Designing a minibinder against a bacterial ferritin-like domain-containing protein

Target sequence: MSTPENLEDIYIDELADNWSANDQMRKAVKEMAKVAGDDTLRKRLEKASEGIEKHTETIKSLLEELGEDEPEHCKGMEGLVKEAHKHAIDADIEDSDVRDVVIITQYQRMCHYGLAGLGSAKAFAEALGMDDHAQKLDEIVAQIYDADQNMTDLAERSVNLRAKEAESEDEDEDEDA

Starting binder sequence: SVDEDRRVMRRLLRRLIRLMRNHASFEAVKKAVRALAREARENIEDKDMQKAFIRRLIEMKREYRAQ

All structures and binding outcomes described here are computational predictions, and none has been measured.

1. What happens when the binder takes R15K in helix 1 and I58L in helix 3? The pair is predicted to strengthen binding, and this design becomes the template on which further substitutions are made. Position 15 has no lasting contact with the target as either residue. I58 rests against the target's E64, G67 and D69, and L58 also reaches E68, although binder K61 loses a hydrogen bond to the G67 backbone. A better fit of leucine against this loop is the likely explanation, but the round does not separate the two substitutions.

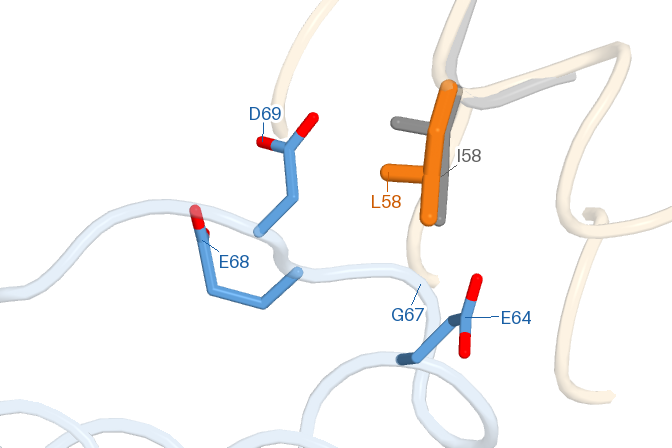
I58L is shown with target E64, G67, E68 and D69, with the old side chain in gray, the new one in orange and target residues in blue. The close-ups each come from a single predicted structure, whose polar contacts are dashed; the text follows the consensus of the predictions, so the two can differ.

2. How does the template respond to K30I in helix 2 with R62Y in helix 3? Binding is predicted to weaken greatly, and neither substitution is kept. Position 30 only grazes target E68 before and after. Binder R62 forms a salt bridge with target D69, whereas the uncharged tyrosine finds no stable partner. Losing that charge pair probably matters, though K30I may share the blame.

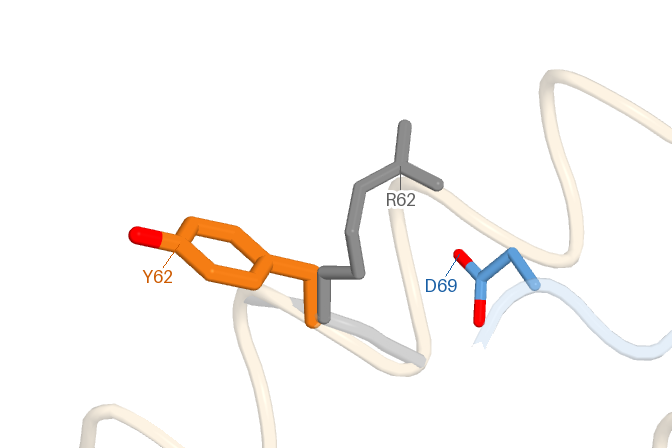
R62Y is shown with target D69.

3. What does R14A do in helix 1? It is predicted to be advantageous and joins the template. Neither arginine nor alanine makes a sustained contact with the target here, so the contacts do not explain the gain.

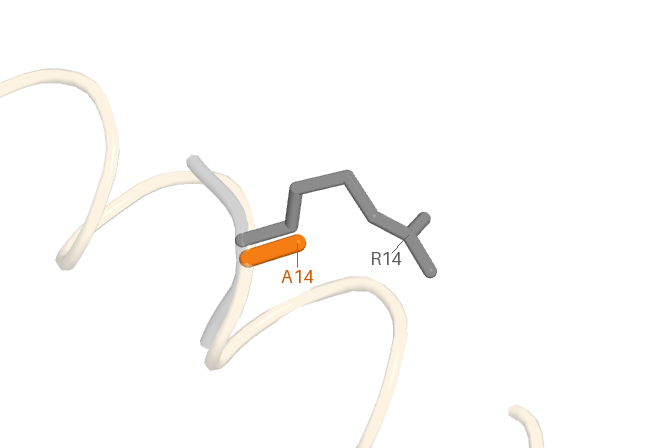
R14A is shown, with no target residue near enough to draw.

4. Does R21E, also in helix 1, make a difference? It is predicted to be tolerated, with binding about the same, and the template keeps R21. Neither side chain engages the target, which may be why even a charge reversal has so little effect.

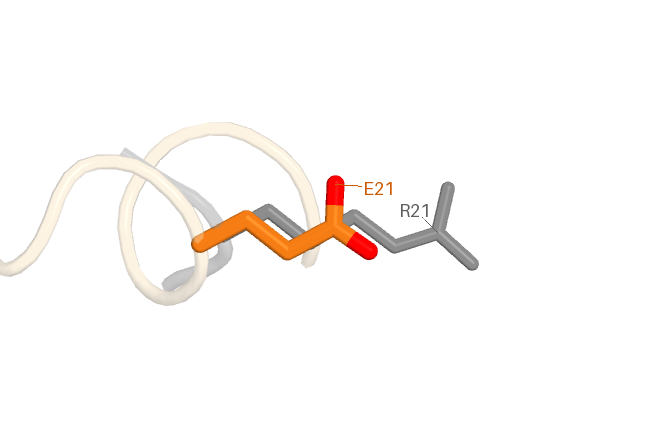
R21E is shown, with no target residue within drawing range.

5. What comes of combining V33T and R38T in helix 2? The combination is predicted to be very damaging and is dropped. Binder V33 sits against target G67, which the more polar threonine only brushes. Binder R38 has a salt bridge with target E8, which becomes a hydrogen bond with the shorter, neutral T38. The looser packing, the lost charge or both could account for the result.

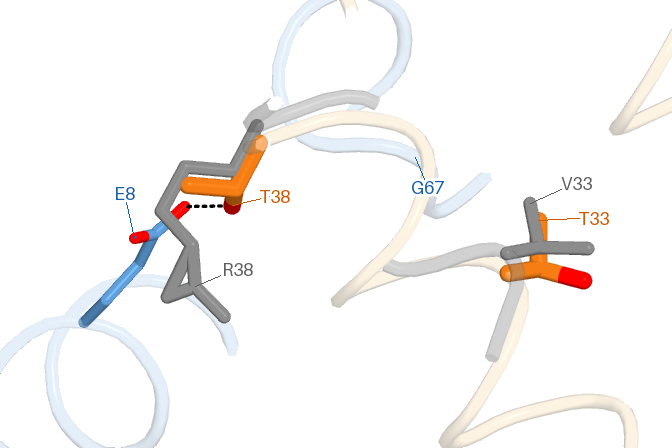
R38T and V33T are shown with target E8 and G67.

6. How does R34Y in helix 2 fare? It is predicted to weaken binding, so R34 stays. The arginine forms salt bridges with the target's D9, D13 and E68 while lying against I12. Tyrosine keeps the I12 contact, packs against G67 and E68 and hydrogen-bonds to E68. These contacts apparently cannot make up for a positive charge set among acidic side chains.

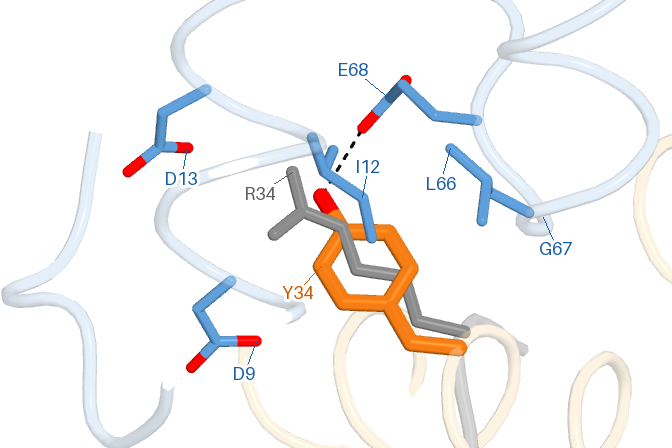
R34Y is shown with target D9, I12, D13, L66, G67 and E68.

7. What is the effect of F26Y in helix 2? The substitution is predicted to strengthen binding and is carried forward. F26 has no consistent contact with the target, but Y26 hydrogen-bonds to target E70 and rests against it. Binder K30 and K61 also gain salt bridges to E70. Tyrosine differs from phenylalanine only by a hydroxyl, which plausibly helps hold the glutamate where the lysines can reach it.

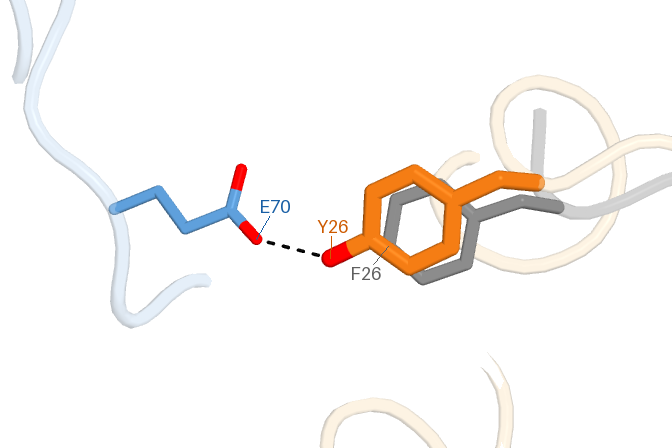
F26Y is shown with target E70.

8. What if R34K in helix 2 is paired with R65T in helix 3? Weaker binding is predicted, and the template keeps both arginines. K34 still touches target I12 but lacks the salt bridges to D9, D13 and E68, and T65 gives up the one that R65 makes with target E70. Lysine preserves the charge, yet its small amino group seems unable to span the acids as arginine's broad guanidinium does. The cost cannot be assigned to either substitution alone.

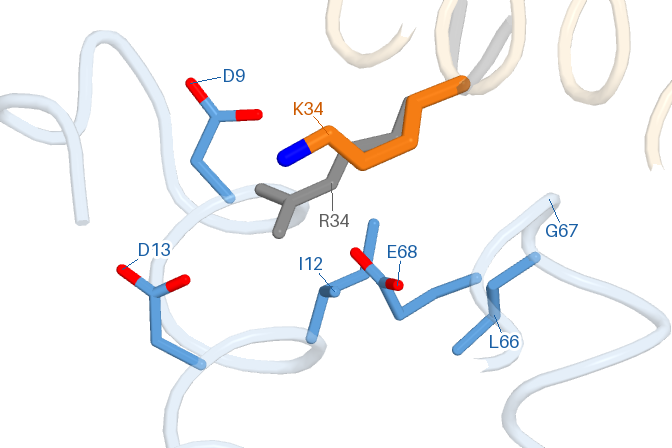
R34K is shown with target D9, I12, D13, L66, G67 and E68.

9. How does L58W in helix 3 affect the design? It is predicted to weaken binding sharply and is not adopted. Tryptophan retains leucine's contacts with target E64, G67 and D69 but misses E68. Elsewhere, binder Y26 stops packing against target E70, binder K30 loses its salt bridge to E70, and binder R41 parts from target M130. The bulky ring may shift the binder enough to disturb these other contacts.

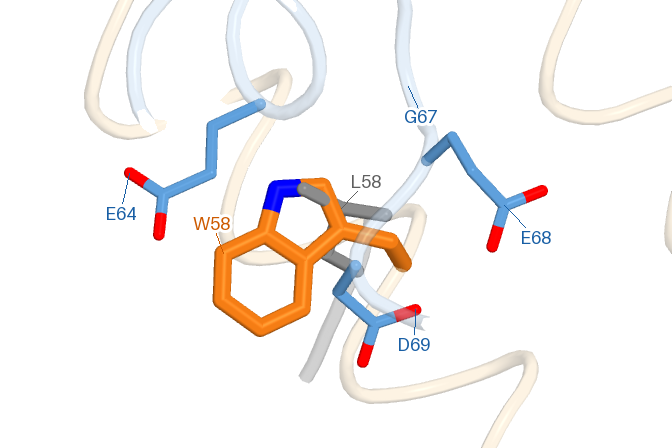
L58W is shown with target E64, G67, E68 and D69.

10. What follows from K61L in helix 3? This is predicted to be highly damaging, and K61 remains. The lysine forms salt bridges with the target's E68, D69 and E70, while leucine holds on to none of them. Binder Y26 also loses its packing against E70, and a new salt bridge from binder K30 to E68 does not rescue the design. A hydrophobic side chain appears poorly suited to this run of acids.

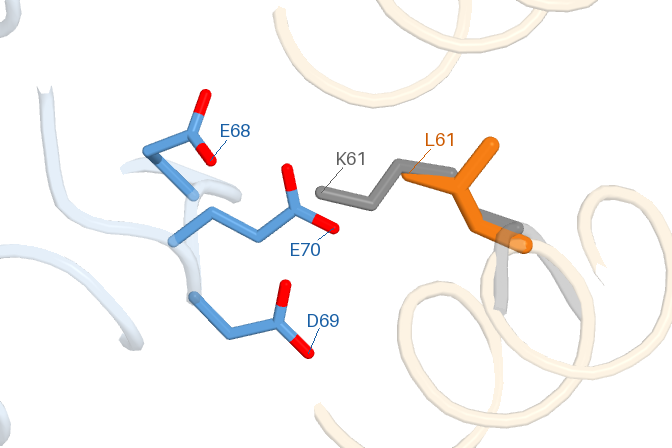
K61L is shown with target E68, D69 and E70.

11. Where does K30Y in helix 2 lead? It is predicted to weaken binding, so the template is unchanged. The lysine's salt bridge with target E70 gives way to a hydrogen bond and packing with target E68. Binder R41 gains a hydrogen bond to the backbone of target L66, and binder K51 gains packing and a salt bridge with target E65. However, the binder's Y26, V33 and R41 lose their packing against the target's E70, G67 and M130, respectively. The interface seems to rearrange, giving up more than it gains.

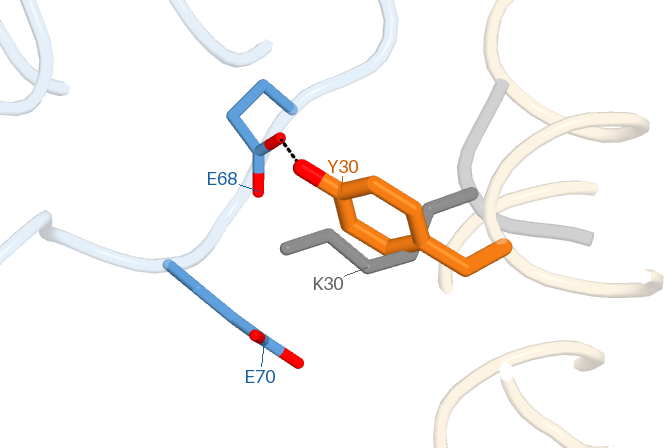
K30Y is shown with target E68 and E70.

12. Does E27Q in helix 2 alter binding? It is predicted to be tolerated without a clear benefit, and E27 is retained. Both side chains only skim target S2, so the charge at this position probably contributes little.

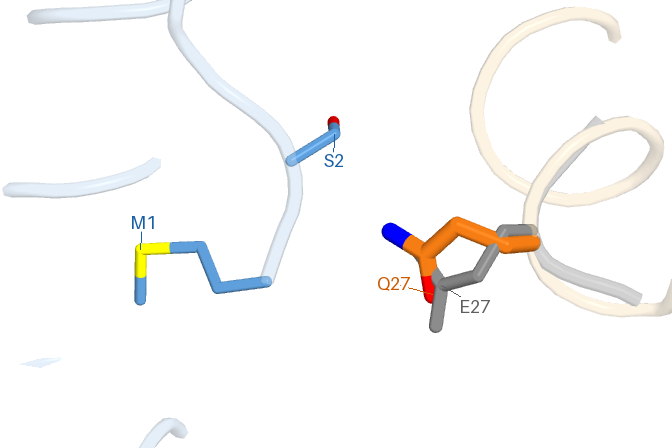
E27Q is shown with target M1 and S2.

13. What does R34A do in helix 2? A large loss of binding strength is predicted, and the substitution is discarded. Alanine loses the salt bridges to target D9, D13 and E68 and makes only glancing contact with I12, L66 and G67. New packing between binder K31 and target E5 does not compensate. The designs with tyrosine or lysine here keep the I12 packing and suffer less, which suggests that arginine contributes through its reach as well as its charge.

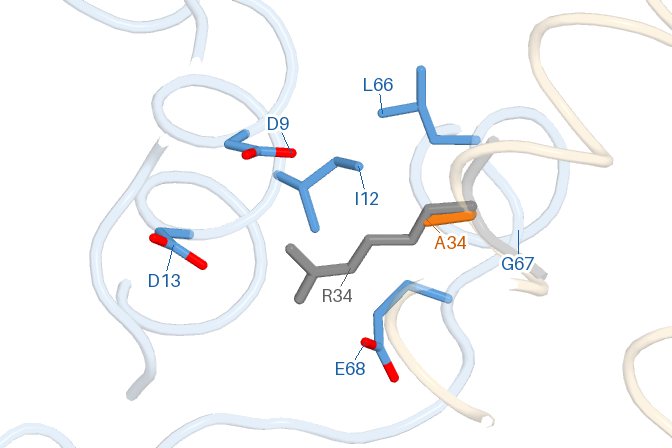
R34A is shown with target D9, I12, D13, L66, G67 and E68.

14. How do R41Y in helix 2 and R65S in helix 3 work out together? They are predicted to be severely damaging, and both are left behind. Binder R41 forms a salt bridge with target E8, hydrogen-bonds to the backbone of target E65 and lies against L66 and M130. Tyrosine keeps only M130 of these, adding packing with target H133 and a hydrogen bond to D132. S65 loses the salt bridge to target E70, as do binder K30 and K61, and Y26 no longer packs there. Binder A37 and I54 newly touch target L66 and E65, respectively, but the lost charge pairs probably outweigh the gains. Neither substitution is tested alone.

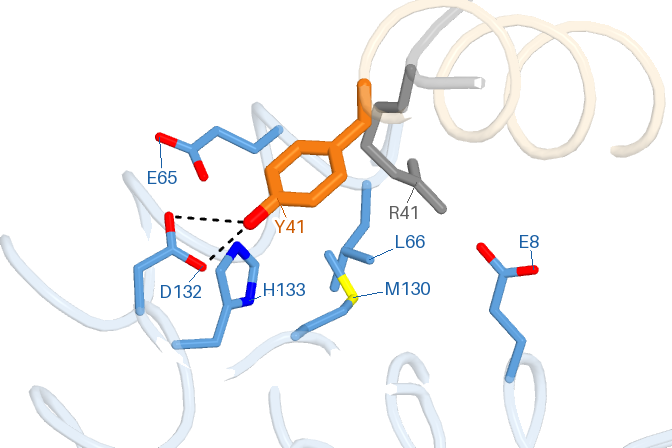
R41Y is shown with target E8, E65, L66, M130, D132 and H133.

15. What happens with E39Q in helix 2? Predicted binding is essentially unchanged, and the template keeps E39. Neither residue has a persistent contact with the target, so removing a negative charge seems to offer little here, even though the target site is acidic.

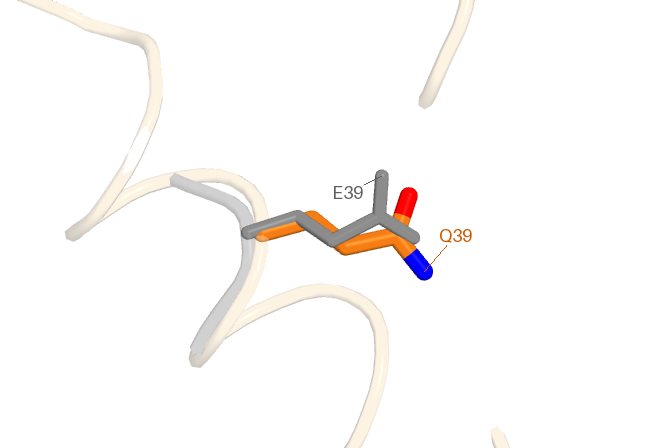
E39Q is shown, with no target residue close enough to include.

16. How does the design take K61Q in helix 3? It is predicted to weaken binding greatly and is set aside. In place of lysine's salt bridges with target E68, D69 and E70, glutamine merely brushes D69 and E70, and binder R41 loses its contact with target M130. Since polar glutamine and hydrophobic leucine both fare badly, the positive charge is probably what this position needs.

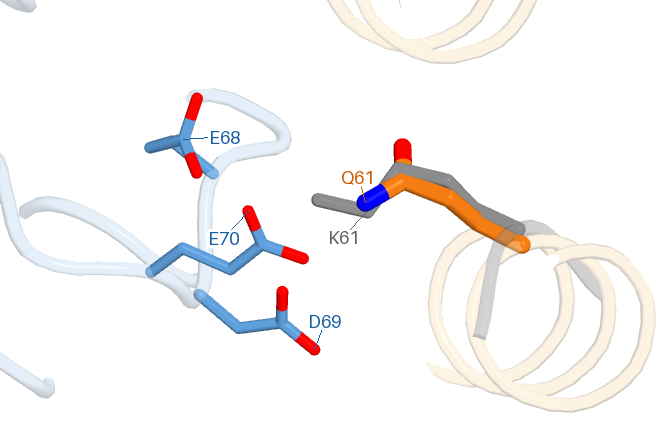
K61Q is shown with target E68, D69 and E70.

17. What is the result of L58F in helix 3? It is predicted to be damaging, so leucine stays. Phenylalanine touches the same target residues, E64, G67, E68 and D69, but binder V33 loses its packing with target G67 and binder R41 with target M130. As with tryptophan, though less severely, the extra bulk appears to unsettle contacts elsewhere.

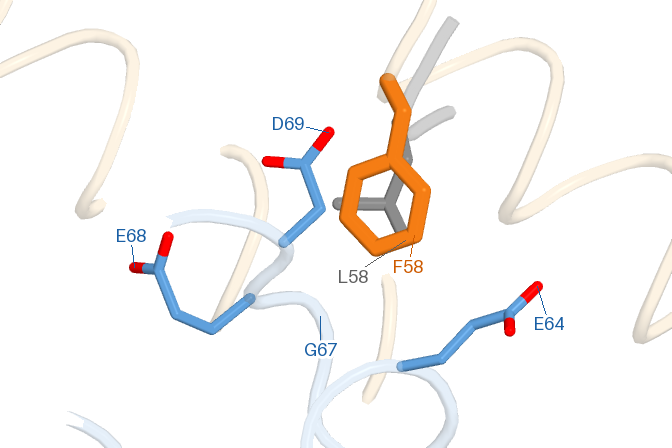
L58F is shown with target E64, G67, E68 and D69.

The best design overall is the template from round 7, carrying R14A, R15K, F26Y and I58L. It is predicted to bind far better than the starting design, and its interface is modelled with confidence.

Final binder sequence: SVDEDRRVMRRLLAKLIRLMRNHASYEAVKKAVRALAREARENIEDKDMQKAFIRRLLEMKREYRAQ

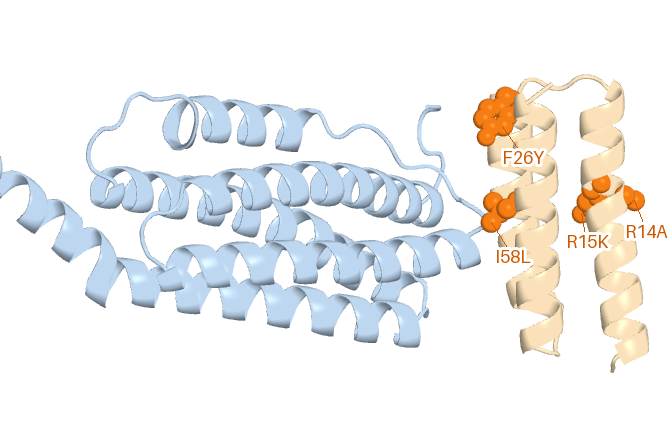
The whole final complex is shown with the target in pale blue, the binder in pale orange and the side chains that differ from the start as orange spheres.

What, then, does this target want from a binder? The predictions favor a positively charged face on helices 2 and 3, matched to the target's acidic helices and its loop from G67 to E70. The clearest preferences are arginine at binder position 34, facing target D9, I12, D13 and E68, and lysine at 61, facing E68, D69 and E70. Tyrosine at 26 and lysine at 30 add to the hold on target E70. Binder R38 and R41 pair with target E8, R62 with D69 and R65 with E70. These arginines look worth keeping, though the evidence comes only from paired substitutions. Binder R55 pairs with target E64 but is untested.

For packing against the loop, the predictions favor modest aliphatic side chains: leucine at binder position 58 and, less certainly, valine at 33. Charge changes at 21, 27 and 39 make little predicted difference, and alanine at 14 is favored for reasons the contacts do not show. The predictions argue against aromatic bulk at 58 and against replacing the salt-bridging arginines and lysines with neutral residues, even ones that make new contacts of their own.